Researcher: The target is an acyl-CoA thioesterase from Oscillospiraceae, and the design is a 64-residue minibinder.

Target: MNETLVTVRYAETDRMGIVHHAVYPVWYEEGRSAYFRALGLPYSAIEELGLFTPLSQLGCKFVRSCTYEDVLTVRTVIERLTPARIRFGYAVLRQGEMSPISTGFTEHGFVGRDMRPLSVKKCFPQLWQQLEKAAAADADLDLTRPTDR

Starting design: MSEEEKLEELVSMFKDVYGDETEKTKEALKLFKELAADALENEPGKSLLQIFFDASSEAYEIIQ

Modelled complex:
């Protein structure tokens, strides 16, 4: 699991002072990018190998609103991993709160430079092993609960 | 490109990713063909890549 701190910016809020729903996928991208960096494999390094992960689906569930200067934790886990696809789960927690203000997911395919599907397991076996280990570690976690220290 | 040609392309993608040599991958390919053919008929405008990812994700459950 990865945890990324985000401080809500004034520019992310609408006229009512509430964060616009379109901002949440940007926070998901920040969490997902940090997840790969924590594996030692930033997106730029993965793309230099010839592996690309186009987004095929995203979803957001909104429970409570947030506003500028709120401090949020974006939790990111691998919910599902196959040789050709990866699904990330997200939870957004406001500082001092025990339950998420929002949950979401993104789904991505694995493609090569030609935009054809490829098997990460076959083509990038070291990356596959890292992803598989990370997904196994995440499988026991409840994304919506405080992480044990 | 005809629907038959599209289905053959989708099958080629499945074999490139998962193969078809084990009993589980043969069974998964059979389900994949059914799902892909259904999507080609009933979801006009869905790209081949999107059909592949959706259909192969369901078919992969057999391999797991």
């Amino acid at each position: 699991m990865n945890e990324t701190l985000v401080t809500v910016r004034y520019a992310e809020t609408d006229r009512m002072g509430i964060v616009h729903h379109a901002v949440y996928p940007v926070w998901y991208e920040e969490g997902r990018s940090a997840y790969f960096r924590a594996l030692g494999l930033p997106y730029s390094a993965i793309e230099e190998l010839g592996l690309f992960t186009p987004l095929s689906q995203l979803g957001c569930k909104f429970v409570r609103s947030c506003t500028y200067e709120d401090v949020l934790t974006v939790r990111t886990v691998i919910e599902r991993l196959t040789p050709a696809r990866i699904r990330f789960g997200y939870a957004v927690l406001r500082q001092g709160e025990m339950s998420p203000i929002s949950t979401g997911f993104t789904e991505h395919g694995f493609v090569g430079r030609d935009m054809r599907p490829l098997s990460v397991k076959k083509c990038f076996p070291q990356l596959w092993q890292q992803l598989e280990k990370a997904a196994a570690a995440d499988a026991d976690l409840d994304l919506t609960r405080p992480t044990d220290r | 490109m005809s629907e038959e040609e599209k289905l053959e392309e989708l099958v080629s993608m499945f074999k490139d990713v998962y193969g078809d040599e084990t009993e589980k991958t043969k069974e998964a390919l059979k389900l994949f063909k059914e799902l892909a053919a259904d999507a080609l008929e009933n979801e006009p405008g869905k790209s081949l890549l999107q059909i592949f990812f959706d259909a192969s994700s369901e078919a992969y459950e057999i391999i797991q």

How does it sit?

Modeller: Every pose and effect here comes from structure prediction, not measurement. Binder helices 1 and 3 form the interface. Met13, Val17, Leu49, Phe52 and Phe53 gather around the target's loop residue Pro117, while Tyr18 and Tyr60 rest on target Pro83. Acidic binder residues pair with target Arg80, Arg85 and Arg116.

Researcher: What does M13L/Y18K do? In helix 1, Met13 touches target Pro117 and Tyr18 touches target Pro83.

Modeller: Predicted affinity falls sharply, and no reliable pose emerges. Lysine may be a poor replacement for a ring against proline, though leucine could share the blame.

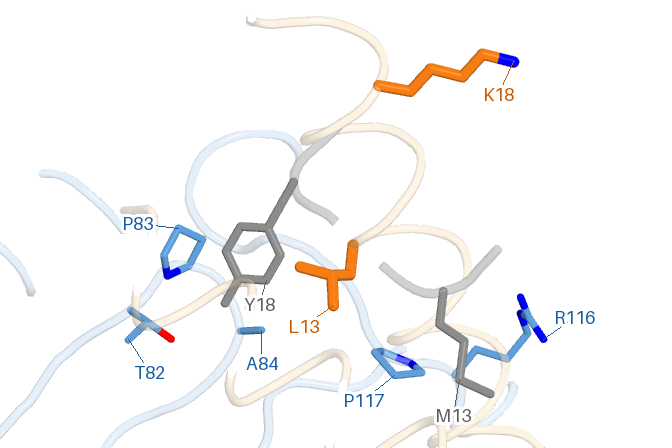
M13L/Y18K overlaid on the parent pose near target Pro83 and Pro117, with old side chains gray, new ones orange and target residues blue. Dashes in these pictures mark polar contacts in a single prediction; the discussion ignores those that don't recur across predictions.

Researcher: And Q50N/D54P in helix 3? Gln50 grazes target Ser56 and Arg85, and Asp54 pairs with that arginine.

Modeller: Computed binding goes far down, leaving the pose uncertain. Proline removes a charge and probably disrupts the helix.

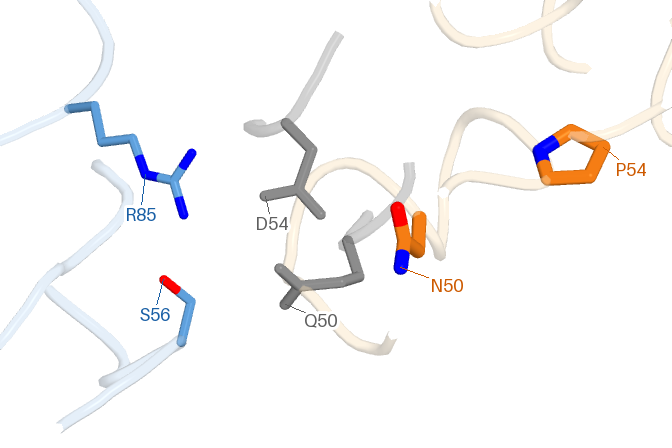
Q50N/D54P overlaid on the parent pose near target Ser56 and Arg85.

Researcher: E3R/Q50F changes the same glutamine, plus Glu3, which has no steady contact.

Modeller: This candidate is predicted to bind better and becomes the parent sequence, the base for further substitutions. Phe50 packs against the target's strand at Ser56. Arg3 stays off the interface, so the ring is the likelier contributor.

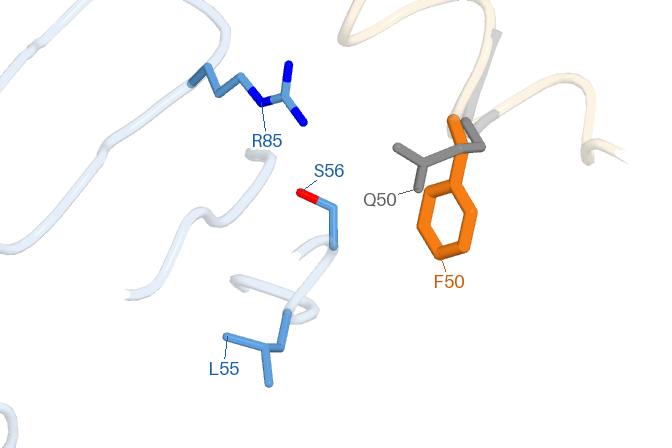
Q50F beside target Leu55, Ser56 and Arg85.

Researcher: What about L49M/S57M? Leu49 lies against target Val111 and Pro117; Ser57 brushes target Arg80 and Arg85.

Modeller: Predicted binding is weaker. Met49 reaches target Pro54, Val111 and Met115 but leaves Pro117, Met57 only skims target Arg85, and binder Tyr18 loses target Pro83. The new packing may not repay those losses.

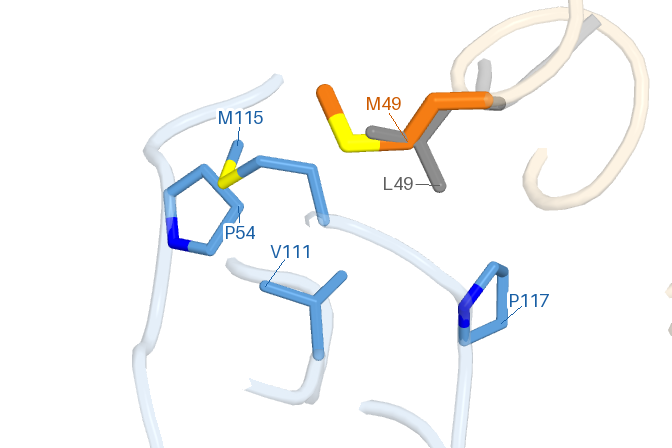
L49M among target Pro54, Val111, Met115 and Pro117.

Researcher: S56G/S57D changes Ser57 again, along with the binder's own Ser56, which has no regular target contact.

Modeller: Predicted affinity rises substantially, and both substitutions carry forward. Asp57 packs against target Arg85 and forms a salt bridge with it, as binder Asp54 loses its own. Binder Tyr18 and Phe53 also lose proline contacts. Position 57 may place the acid better, although Gly56, touching no target residue, could help indirectly.

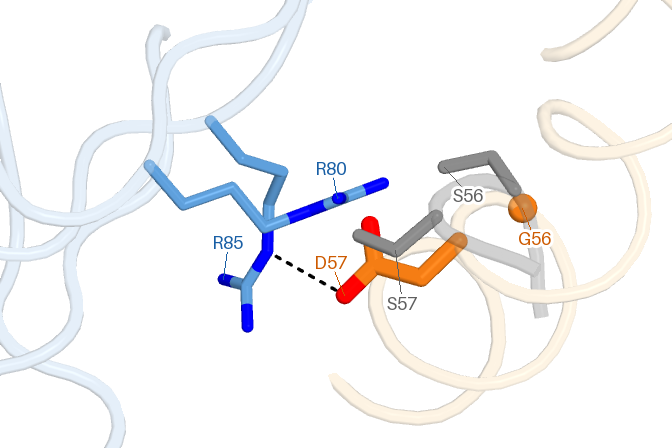
S56G/S57D near target Arg80 and Arg85.

Researcher: Next is E9I/K15D/D16Q/L49M. Glu9 and Asp16 pair with target Arg116, Lys15 grazes target Lys122, and Leu49 contacts target Val111 and Pro117.

Modeller: It is predicted to bind much more weakly. Gln16 hydrogen-bonds with target Lys122 through the backbone, but both Arg116 salt bridges vanish and Met49 again leaves Pro117. Those losses plausibly outweigh small gains elsewhere.

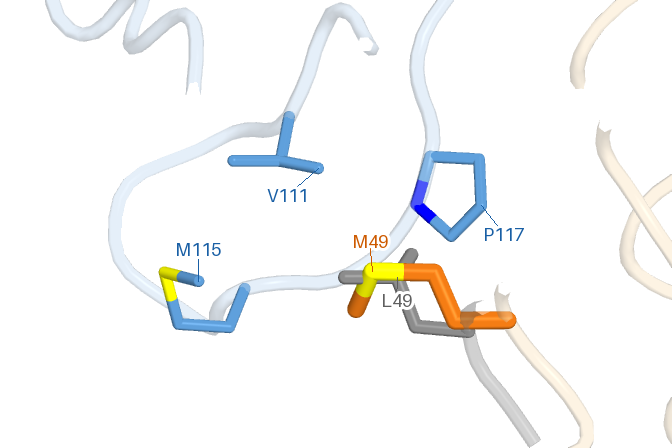
L49M near target Val111, Met115 and Pro117.

Researcher: How does V17P/F53S fare? Val17 meets the target loop from Pro117 to Ser119, and Phe53 covers target Arg85 and Gly109.

Modeller: Computed binding goes down steeply, with no dependable pose. Proline probably distorts helix 1, and serine cannot fill a ring's space.

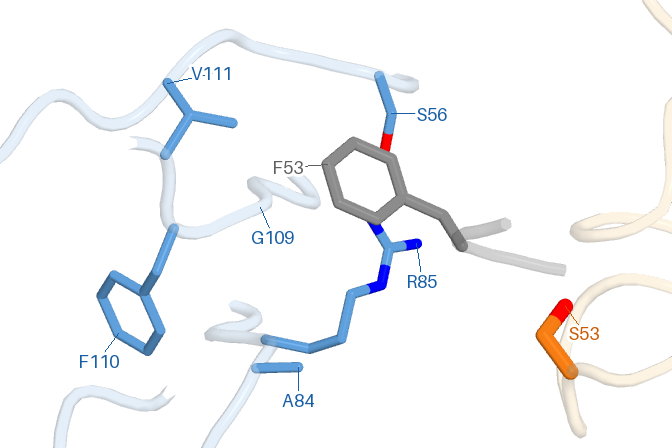
F53S overlaid on the parent pose near target Arg85, Gly109 and Val111.

Researcher: And G19Q/Y60W? Gly19, in a loop, lies just within reach of target Lys122; Tyr60 rests on target Thr82 and Pro83.

Modeller: Predicted binding is far weaker. Trp60 keeps both contacts and Gln19 gains a backbone hydrogen bond with target Lys122, so the contacts don't explain the drop.

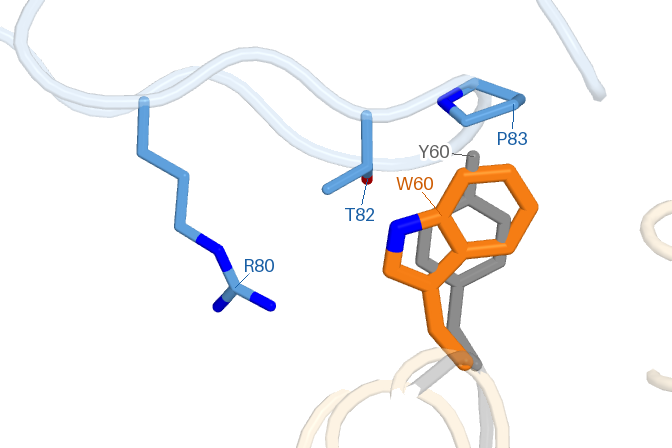
Y60W beside target Arg80, Thr82 and Pro83.

Researcher: E9N/K15N/D16E/F50I alters both acids at target Arg116, the lysine near target Lys122 and the ring on target Ser56.

Modeller: The candidate is predicted to bind much worse and has no trustworthy placement. Losing the charge at 9 or the ring at 50 could be responsible.

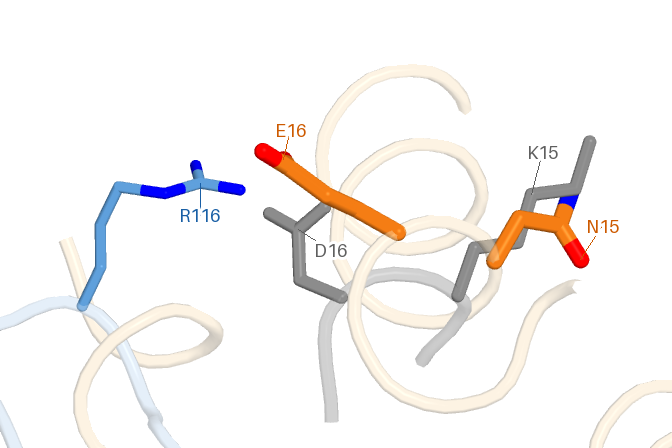
K15N/D16E overlaid on the parent pose near target Arg116.

Researcher: What of L49V/F53Q/E61D/Q64N? Leu49 and Phe53 pack around target Val111 and Gly109, while Glu61 pairs with target Arg80 and Gln64 brushes it.

Modeller: Predicted affinity falls a long way. Asp61 keeps the salt bridge and Asn64 loses contact. Val49 gives up target Val111, and Gln53 holds target Arg85 but not Gly109. Thinner hydrophobic packing is the likely cost.

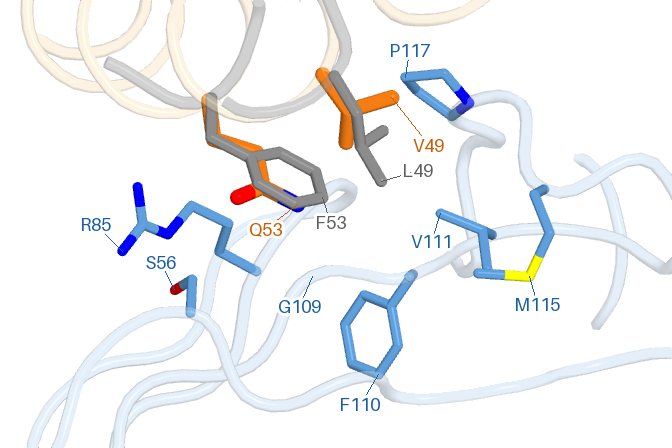
L49V/F53Q near target Arg85, Gly109, Val111 and Pro117.

Researcher: Then E9D/E34K/F53W/E61Q. Glu9 and Glu61 pair with target Arg116 and Arg80, Phe53 covers target Arg85 and Gly109, and Glu34 in helix 2 has no steady partner.

Modeller: Computed binding goes up, making this the parent sequence. Trp53 adds target Pro54 and Ser56, binder Tyr18 gains target Ala84, and Asp9 keeps its salt bridge. Lys34 and Gln61 make no lasting contact. The broader ring probably helps, though it is not tested alone.

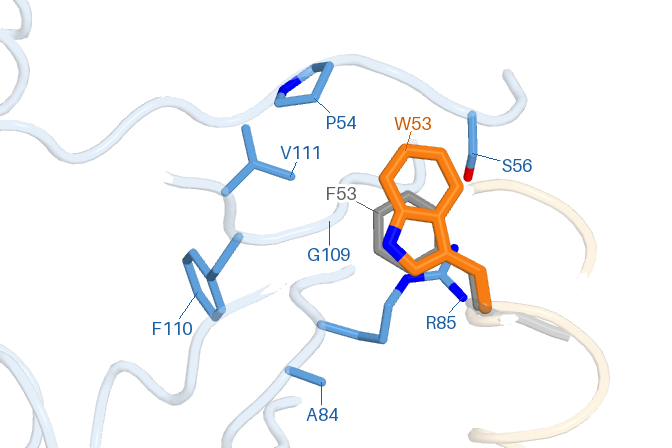
F53W among target Pro54, Ser56, Arg85 and Gly109.

Researcher: What about V17Y/Y60F? Val17 touches target Ala84 and Pro117 through Ser119; Tyr60 sits on target Thr82 and Pro83.

Modeller: Predicted binding becomes much weaker. Tyr17 gains hydrogen bonds with target Ala84 and Lys122 but leaves Pro117, and Phe60 merely skims Ala84. The bulk at 17 may displace neighboring packing, or the hydroxyl at 60 may matter.

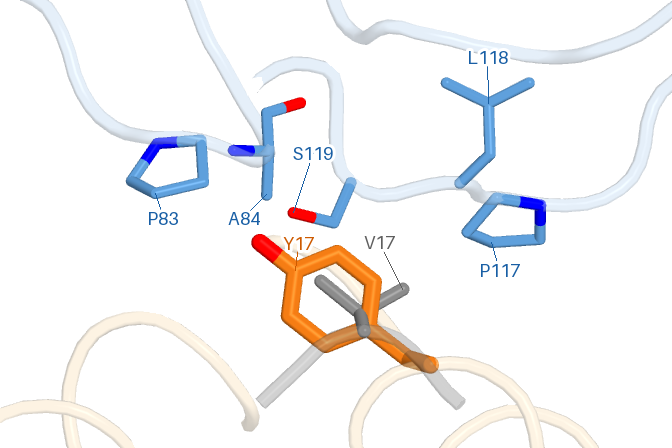
V17Y near target Pro83, Ala84, Pro117 and Ser119.

Researcher: In S12K/L31I/L49E/W53F, Ser12 grazes target Arg116, Leu31 is off the interface, Leu49 meets target Val111 and Pro117, and Trp53 spans target Pro54, Ser56, Arg85 and Gly109.

Modeller: Computed binding goes down heavily. Glu49 loses target Val111, and Phe53 trades target Pro54 and Ser56 for Ala84, Val111 and Pro117. Lys12 and Ile31 make no stable contact. A charge in that hydrophobic patch is probably costly.

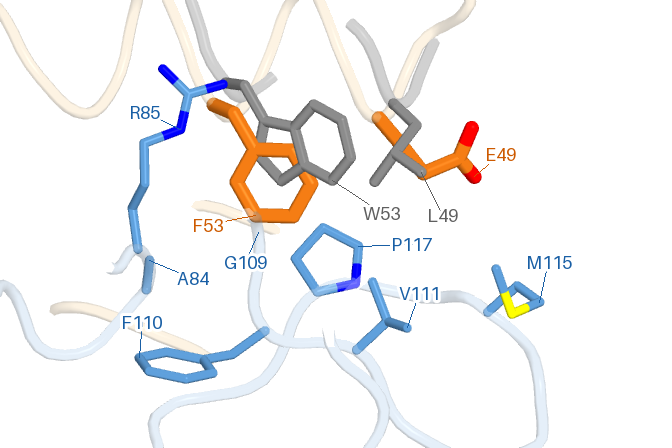
L49E/W53F near target Arg85, Val111 and Pro117.

Researcher: And D9E/Y18F/F50L/W53F? Besides Trp53, that changes Asp9 at target Arg116, Tyr18 at target Ala84 and Phe50 at target Ser56.

Modeller: It is predicted to bind far more weakly. Glu9 keeps the salt bridge, but Phe18 and Leu50 make only glancing contact, and Phe53 shifts as before. Neither 50 nor 53 now covers target Ser56 well, which may explain the loss.

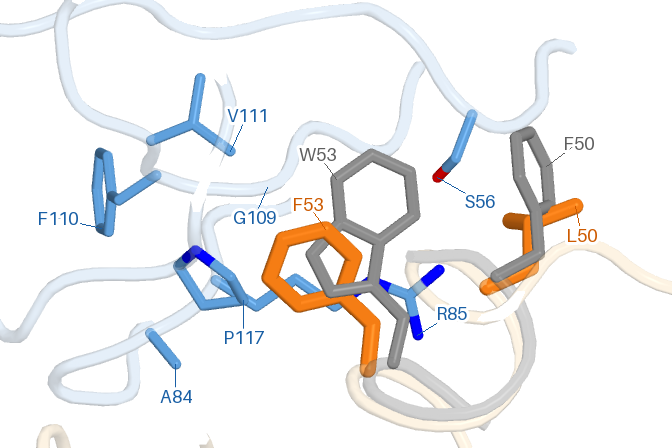
F50L/W53F near target Ser56, Arg85 and Gly109.

Researcher: Y18T/L49V/D57E/Y60L changes the residues on target Ala84, Val111, Arg85 and Pro83, respectively.

Modeller: Predicted affinity falls markedly, and the pose is unresolved. Three packing side chains shrink together, plausibly leaving gaps, while the longer acid's effect cannot be separated.

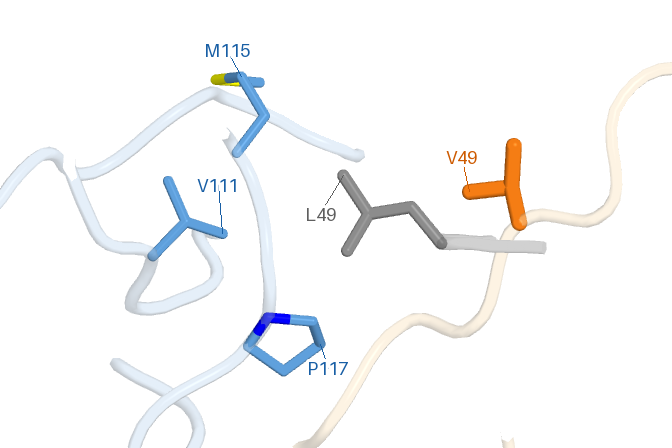
L49V overlaid on the parent pose near target Val111, Met115 and Pro117.

Researcher: How about K6Q/D9E/M13L/F50E? Lys6 has no steady contact, Asp9 pairs with target Arg116, Met13 lies on target Arg116 and Pro117, and Phe50 covers target Ser56.

Modeller: This one is predicted to bind far worse. Glu9 only brushes target Arg116, Leu13 keeps just Pro117, and Glu50, like Gln6, finds no partner. Binder Leu49 and Trp53 lose target Val111 and Pro54, respectively. Both helices seem to loosen their hold.

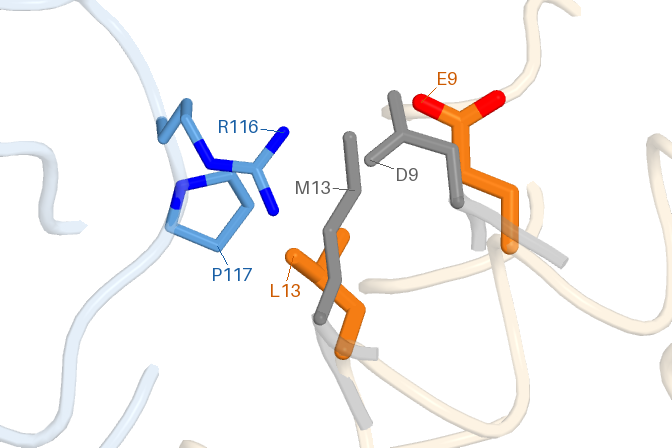
D9E/M13L beside target Arg116 and Pro117.

Researcher: Which design comes out best?

Modeller: The one carrying E3R/E9D/E34K/Q50F/F53W/S56G/S57D/E61Q. It has a confidently modelled interface and is predicted to bind much more tightly than the start.

Final design: MSREEKLEDLVSMFKDVYGDETEKTKEALKLFKKLAADALENEPGKSLLFIFWDAGDEAYQIIQ

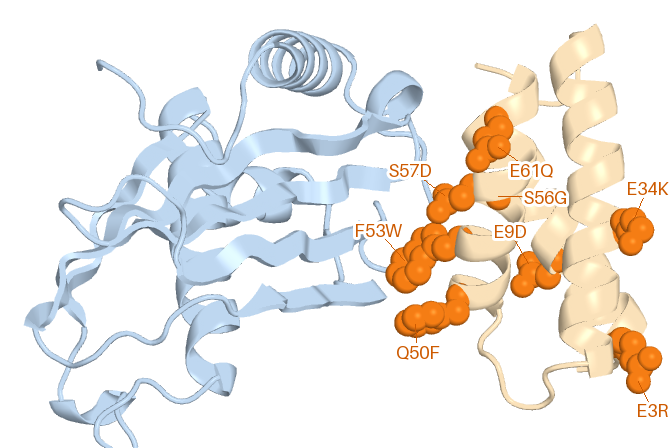
The final complex, with the target pale blue, the binder pale orange and substituted side chains as orange spheres.

Researcher: What does this target want from a binder?

Modeller: The predictions favor hydrophobic Met13, Val17, Leu49 and Phe52 around target Pro117, and aromatic Phe50 and Trp53 over the target strands near Ser56 and Gly109. They favor acids at 9 and 57, facing target Arg116 and Arg85, Asp16 beside target Lys122, and tyrosines at 18 and 60 along the target's Thr82 to Ala84 stretch. The acid at 61 appears dispensable. They disfavor prolines within the binding helices and smaller or charged residues at the packing positions. Since substitutions come in groups, each single preference remains an inference.